Side-chain chemistry of a minibinder against a DUF4219 domain-containing protein

The target is a DUF4219 domain-containing protein from Liliopsida, the monocots, and its sequence here may cover just one domain.

Target sequence: MSGGKGDGAEVSGVKEGATVIQRIVREVGGGTAFPLLTKTNYSDWALLMRVKLKARGLWDAVDKGGADPQEDMMALDALVSAVPPEMVATVADKRSAKEAWDAIATMRVGDDRVKKAAAQQLRSQFDRAMFVEGESVEDFALRLNGMVTTLATLGEKVEEHTVVEKILRCVPPRLKQITLAISTLLDVQSLTVANLMGRLKTAEDAFEEPPSLLQ

Starting minibinder, 72 residues: SNKFGQVTPDNFDTEGDVILWYPIALILIGQERQEAIDAGEFSPEVRQKFEDTARQLDEKFQELMDWFKANQ

A model of the two together, with the target as the first chain:
């Protein structure tokens, strides 16, 4: 009756006798599940993995290497359990838990940092965006939505009400009375960009030029 | 509660801006009313809400116009 290895069965450990049972008890006392690595959470994943591996006495095997074979295999098993399926073969093929950890870091730290930097730059562009001369509200909204779509591919979601509020804040002076009416009468938090555009267009069409003799 | 309680003369540069704002607000009220009808959500309670909103708009419009005349 030995503790084995694998997805659940292979968590390692092998056989039983009164004195040999200590390996089994150690494995059974594990605790909480490991976090799952994604393309966007490496920093948080690595921090939590460090804590969980330290709690199990396995962090030195990952950090420094040179651990005894059983500890090294237990650390490697933890890492394999914490990565997505497409990485399992690459991680499991490493000669040690340290090499597996370093490979995960190489695959994710550079990619994550590049994506985060690109997202920060594009979010800054979104925040600074203003109407350009001659740009319709529809064209401005399309330009903002293009940024939002690209931000989503970089892992950053911009809520639709944020886009609506951005448009209302940025309108040129000729639309100020329309946006005052909209913000007074409508629930801006629940307004969609499409709905906003329809209301702005209808109001613009009704009053394309203010009457010069309203007084 | 008054939908237009935070609308004050400071929101407008001139009396003409108030005159422009008022029909725009009426159009928006009408659109909201029609959308409620089209959605099958035009109960007597909702109808009263729109009547109250239109009355409050008229009152606010008169208040603003009176203010601009008094401050010429």
């Amino acid at each position: 009756m030995s503790g084995g290895k694998g997805d659940g069965a292979e968590v390692s450990g092998v056989k039983e006798g009164a004195t040999v049972i200590q390996r089994i008890v150690r494995e059974v006392g594990g605790g909480t599940a490991f976090p799952l690595l994604t393309k966007t959470n490496y920093s948080d994943w690595a921090l939590l993995m460090r804590v969980k591996l330290k709690a199990r006495g396995l962090w030195d095997a990952v950090d420094k290497g040179g651990a005894d074979p059983q500890e090294d295999m237990m650390a490697l098993d933890a890492l394999v359990s914490a990565v997505p399926p497409e990485m399992v073969a690459t991680v499991a093929d490493k000669r040690s838990a340290k090499e597996a950890w370093d490979a995960i870091a190489t695959m994710r730290v550079g990619d994550d940092r590049v994506k985060k930097a690109a997202a920060q730059q594009l979010r800054s562009q979104f925040d600074r965006a203003m109407f350009v001369e001659g740009e319709s509200v529809e064209d401005f909204a399309l330009r903002l939505n293009g940024m939002v779509t690209t931000l989503a591919t970089l892992g950053e979601k911009v809520e639709e009400h944020t886009v609506v509020e951005k448009i209302l804040r940025c309108v040129p002076p000729r639309l100020k009375q329309i946006t005052l009416a909209i913000s007074t009468l409508l629930d801006v938090q629940s307004l969609t960009v499409a709905n906003l555009m329809g209301r702005l267009k209808t109001a613009e069409d009704a009053f394309e030029e203010p009457p010069s003799l309203l007084q | 509660s008054n939908k237009f309680g935070q609308v004050t003369p400071d929101n407008f540069d001139t009396e003409g801006d108030v005159i422009l704002w008022y029909p725009i607000a009426l159009i928006l009220i009408g659109q909201e009313r029609q959308e409620a009808i089209d959605a099958g959500e035009f109960s007597p309670e909702v109808r009263q809400k729109f009547e109250d909103t239109a009355r409050q708009l008229d009152e606010k419009f008169q208040e603003l116009m009176d203010w601009f005349k008094a401050n010429q």

The site is largely helical and nonpolar, formed by target residues from Gln177 to Leu186 and from Arg199 to Phe207. The binder meets it with its first helix and the preceding loop. All structures and outcomes here are computed by prediction, and none is measured. Each candidate mutates the best binder so far, the incumbent, and is compared with it.

1. Mutating phenylalanine 4 to serine is predicted to reduce affinity sharply. In the binder's loop, Phe4 rests against target Thr184 and Leu185, whereas the serine variant has no reliable bound arrangement. A small polar side chain probably cannot cover this patch.

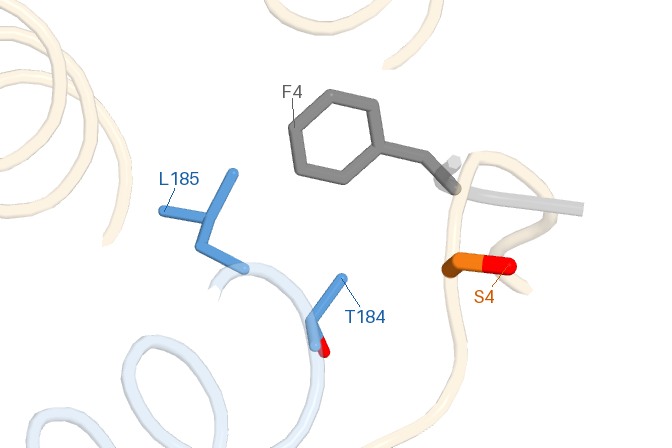
Phenylalanine 4 (gray) to serine (orange), overlaid on the incumbent's pose beside target Thr184 and Leu185 (blue). Throughout, dashed lines are the polar contacts of just the one model drawn; the text counts only contacts that most of the models share.

2. Once valine 7 is changed to tyrosine and leucine 28 to tryptophan, the binder is expected to grip far more loosely than the incumbent. Loop residue Val7 only grazes target Thr184, while helical Leu28 nestles among target Ala181, Ile182, Leu185 and Arg199. The variant cannot be placed with confidence. Crowding is plausible, but either mutation could be responsible.

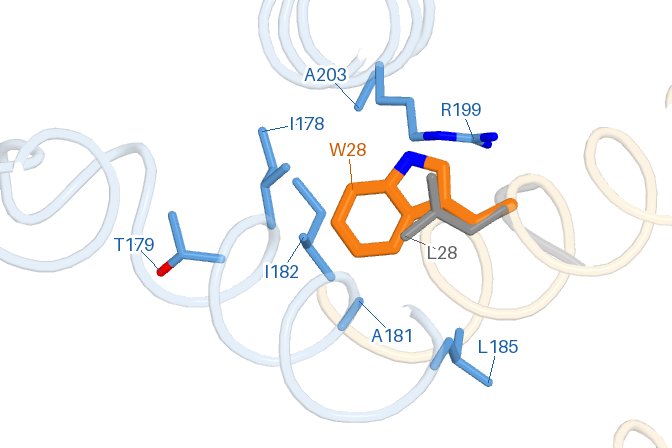
Leucine 28 to tryptophan, overlaid on the incumbent's pose near target Ala181, Ile182, Leu185 and Arg199.

3. The binder is altered from isoleucine 27 to phenylalanine, and its predicted grip tightens. From the first helix, Ile27 scarcely reaches target Thr202 and Ala206, but the ring lies against both and against Phe207. Its reach seems to outweigh the loss of binder Leu20's contact with Phe207 and Leu28's with Arg199. This candidate becomes the incumbent.

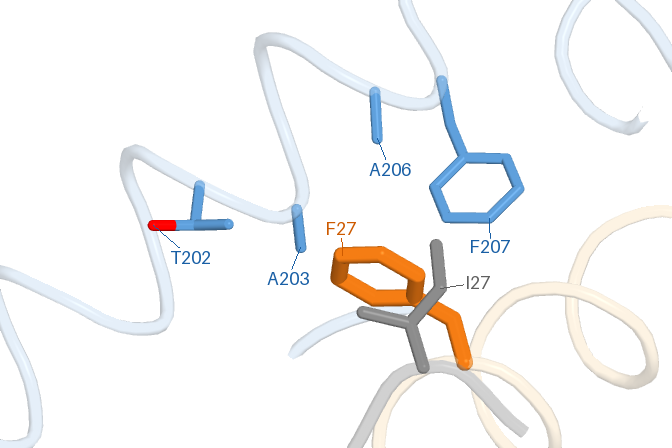
Isoleucine 27 to phenylalanine, with target Thr202, Ala203, Ala206 and Phe207.

4. Mutating leucine 28 to tyrosine and glutamate 32 to tryptophan is predicted to leave affinity about the same. The tyrosine keeps target Ala181 and Ile182, trades Leu185 for Ile178, Arg199 and Ala203, and hydrogen-bonds to the Arg199 backbone. The tryptophan finds no stable partner, giving up glutamate's salt bridge to Arg199 and its contact with Leu186. Gains and losses may cancel, and the incumbent stays.

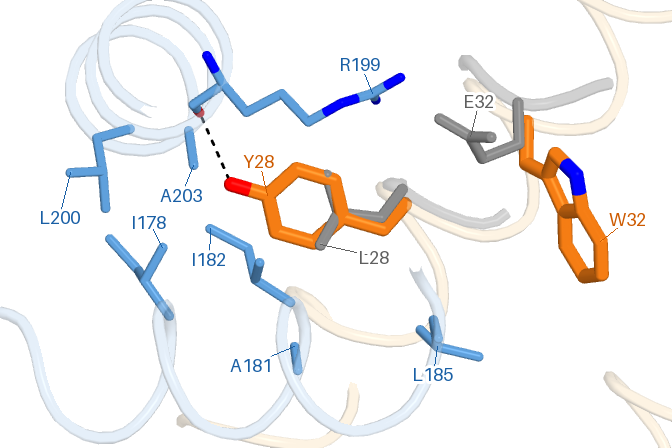
Leucine 28 to tyrosine and glutamate 32 to tryptophan, with target Ile178, Ala181, Ile182, Arg199 and Ala203.

5. Once alanine 25 is changed to methionine, the binder is expected to hold the target more tightly. Ala25, in the first helix, only brushes target Ala181 and Leu185, while methionine settles against Ala181 and Thr184, probably filling spare room. Binder Lys3 gains contact with Leu185 as Phe4 and Leu28 lose it, Ile24 reaches Ala181, and Phe27 reaches Ala203. The mutation is carried forward.

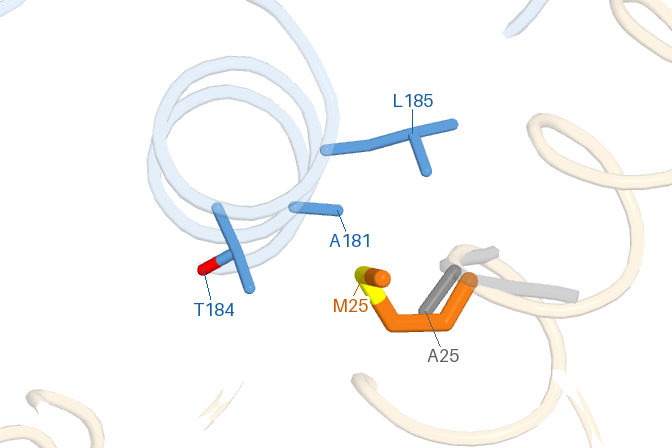
Alanine 25 to methionine, with target Ala181, Thr184 and Leu185.

6. The binder is altered from leucine 20 to methionine and from phenylalanine 27 to asparagine, and its modelled grip loosens. Position 20 shifts from target Gln177 to Phe207, while Asn27 gives up the ring's hold on Thr202, Ala203, Ala206 and Phe207. Binder Pro23, Ile24 and Met25 also lose some packing, although Leu28 regains Leu185. Losing the ring is the likely cause, but the pairing leaves that unproven. Neither mutation is kept.

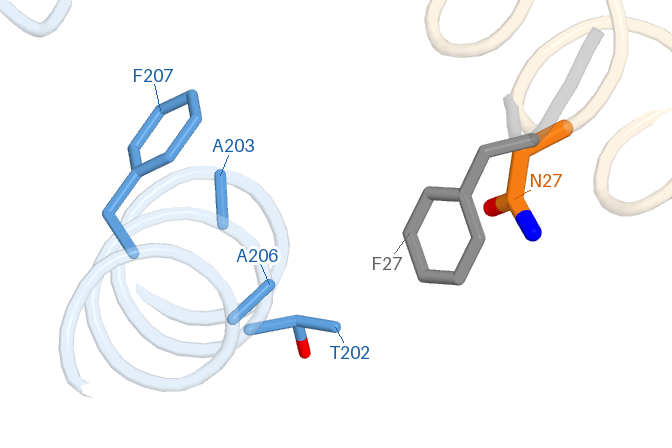
Phenylalanine 27 to asparagine, with target Thr202, Ala203, Ala206 and Phe207.

7. Mutating phenylalanine 12 to histidine is predicted to weaken binding greatly. Phe12, in the binder's loop, leans on target Leu180, and with histidine no trustworthy complex emerges. The smaller, more polar ring is presumably a poor partner for leucine. Phe12 stays.

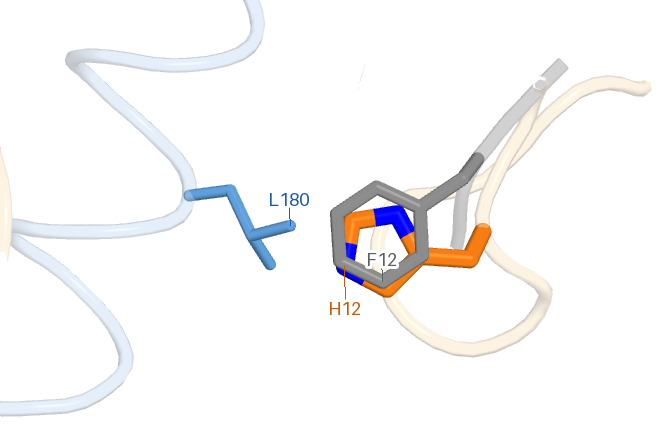
Phenylalanine 12 to histidine, overlaid on the incumbent's pose beside target Leu180.

8. Once asparagine 11 is changed to leucine and proline 23 to arginine, the binder is expected to grip more tightly than the incumbent. Loop position 11 still meets target Leu180, and helical position 23 still meets Phe207, while binder Met25 replaces Lys3 against Leu185. Leucine may better match its nonpolar neighbour, and removing proline may steady the helix, but the contributions cannot be separated. Both mutations are carried forward.

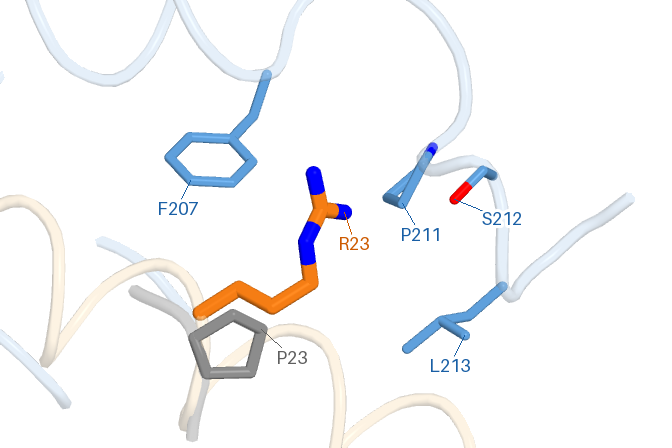
Proline 23 to arginine, with target Phe207, Pro211, Ser212 and Leu213.

9. The binder is altered from glutamate 35 to aspartate, and its computed grip stays much as it was. Glu35 forms a salt bridge from the first helix to target Arg199, which the shorter aspartate hardly reaches. That bridge appears dispensable, perhaps because binder Glu32 also pairs with Arg199. The incumbent remains.

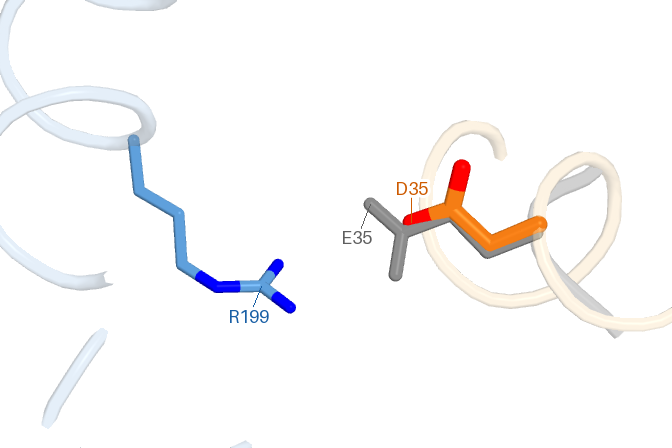
Glutamate 35 to aspartate, with target Arg199.

10. Mutating phenylalanine 4 to isoleucine is predicted to make little difference to affinity. Either side chain sits against target Thr184, and binder Lys3 now adds packing and a backbone-to-backbone hydrogen bond there. Taken with the serine result, this suggests that the position needs nonpolar bulk more than a ring. The incumbent keeps Phe4.

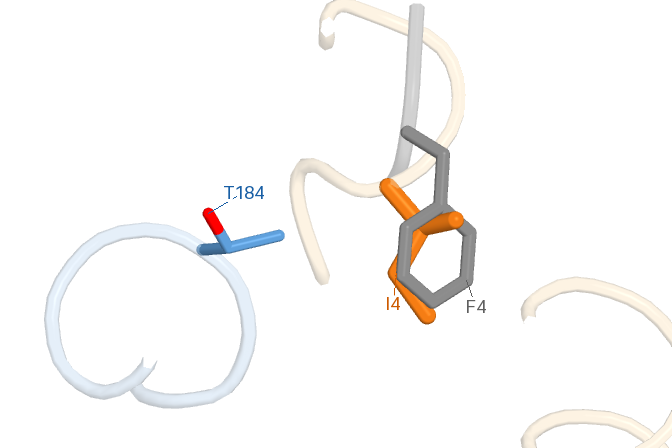
Phenylalanine 4 to isoleucine, with target Thr184.

11. Once methionine 25 is changed to tyrosine, the binder is expected to hold on more loosely. Tyrosine retains target Ala181, Thr184 and Leu185 and adds a hydrogen bond to the Thr184 backbone. However, binder Phe4 loses Thr184 and Ile24 loses Ala181, so the rigid ring may displace neighbours that flexible methionine accommodates. Met25 stays.

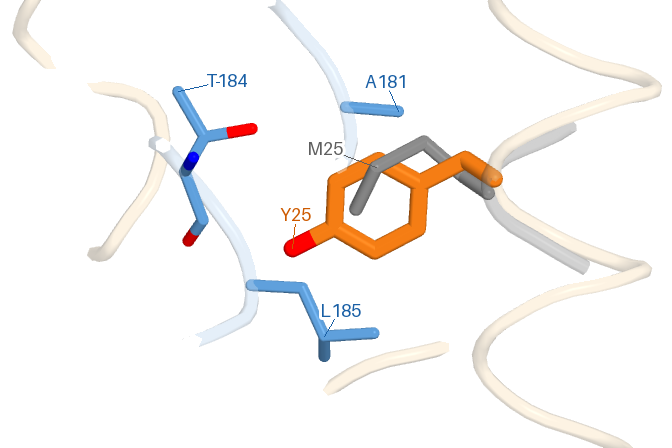
Methionine 25 to tyrosine, with target Ala181, Thr184 and Leu185.

12. The binder is altered from leucine 28 to phenylalanine, and its predicted grip is essentially unchanged. The ring keeps leucine's contacts with target Ala181 and Ile182 and adds Ile178, Arg199 and Ala203. The contacts do not explain why this wider coverage brings no gain. Leu28 is retained.

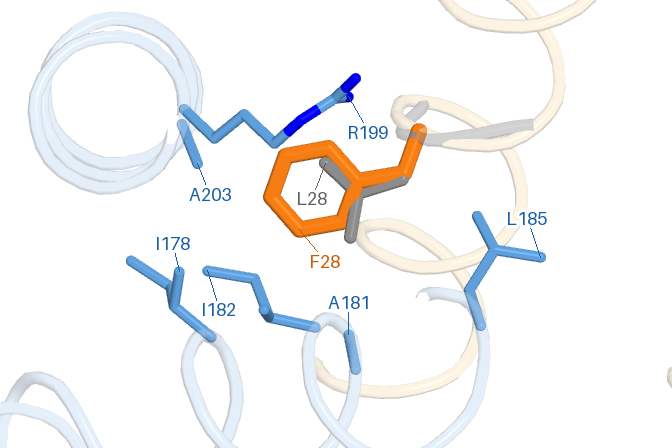
Leucine 28 to phenylalanine, with target Ile178, Ala181, Ile182, Arg199 and Ala203.

13. Mutating isoleucine 19 to leucine is predicted to leave affinity roughly where it was. Neither side chain makes lasting contact with the target from this helical position, so a conservative swap probably has little to act on. The incumbent stands.

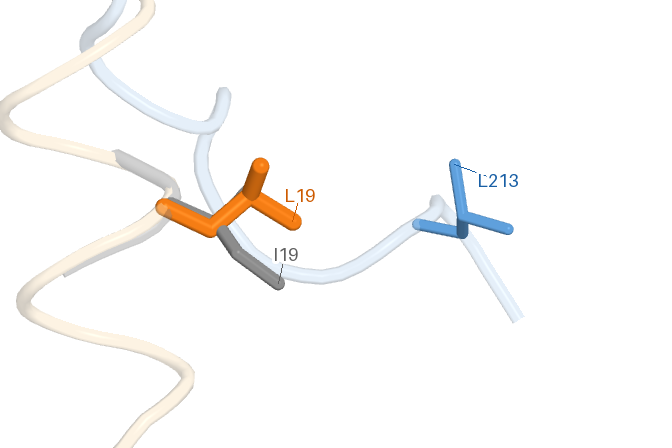
Isoleucine 19 to leucine, with target Leu213.

14. Once tryptophan 21 is changed to lysine, the binder is expected to grip far more weakly. Trp21 spreads from the first helix across target Gln177, Leu180 and Ala181, while the lysine variant finds no dependable placement. A slender, charged chain probably cannot replace that broad ring surface. Trp21 stays.

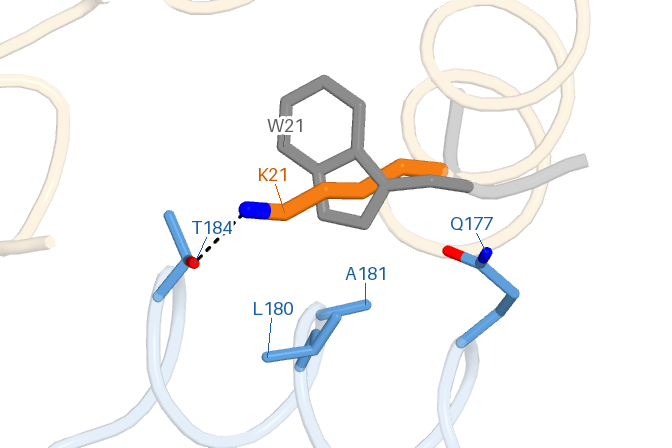
Tryptophan 21 to lysine, overlaid on the incumbent's pose near target Gln177, Leu180, Ala181 and Thr184.

15. The binder is altered from isoleucine 24 to glutamate, and its modelled grip loosens greatly. Helical Ile24 spans the site, touching target Gln177, Ile178, Ala181 and Phe207. Glutamate keeps all but Ala181, yet binder Phe27 loses Ala203 and Phe207, and Gln31 loses its hydrogen bond to target Thr202. A charge in these mostly nonpolar surroundings is likely costly, and the mutation is dropped.

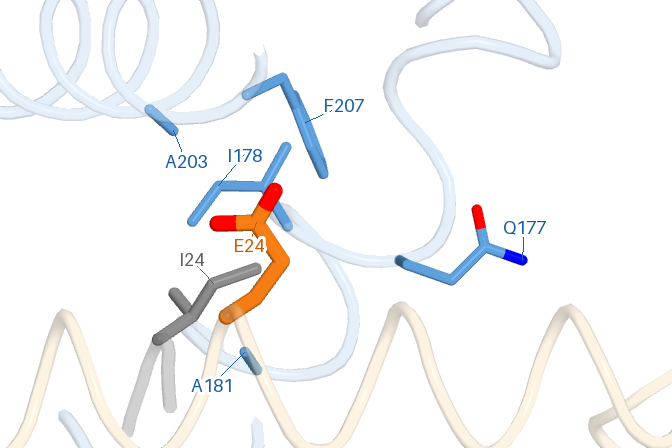
Isoleucine 24 to glutamate, with target Gln177, Ile178, Ala181, Ala203 and Phe207.

The best design overall is candidate 8, which combines asparagine 11 to leucine, proline 23 to arginine, alanine 25 to methionine and isoleucine 27 to phenylalanine. It is predicted to bind far better than the start, and its interface is modelled with confidence.

Final sequence: SNKFGQVTPDLFDTEGDVILWYRIMLFLIGQERQEAIDAGEFSPEVRQKFEDTARQLDEKFQELMDWFKANQ

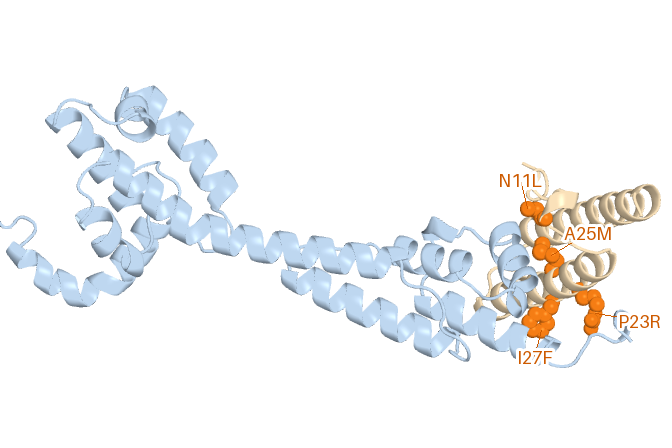
The final complex, with the target pale blue, the binder pale orange and side chains that differ from the start as orange spheres.

Against this target, the predictions favor a well-fitted nonpolar face. On the binder's helix, that means tryptophan at 21 over target Leu180 and Ala181, isoleucine at 24 against Ile178 and Phe207, flexible methionine at 25 beside Thr184, and phenylalanine at 27 against Thr202, Ala203, Ala206 and Phe207. In the binder's loop, they favor phenylalanine at 12 and either phenylalanine or isoleucine at 4. Leu11 and Arg23 are favored as a pair. Binder position 28 accepts leucine or phenylalanine, and although Glu32 and Glu35 pair with target Arg199, the latter can be shortened at little predicted cost.

The predictions disfavor polar or charged replacements at binder positions 4, 12, 21 and 24, and probably at 27. They also disfavor tyrosine at 25, and tyrosine at 7 combined with tryptophan at 28. An extra contact or hydrogen bond does not by itself raise predicted affinity.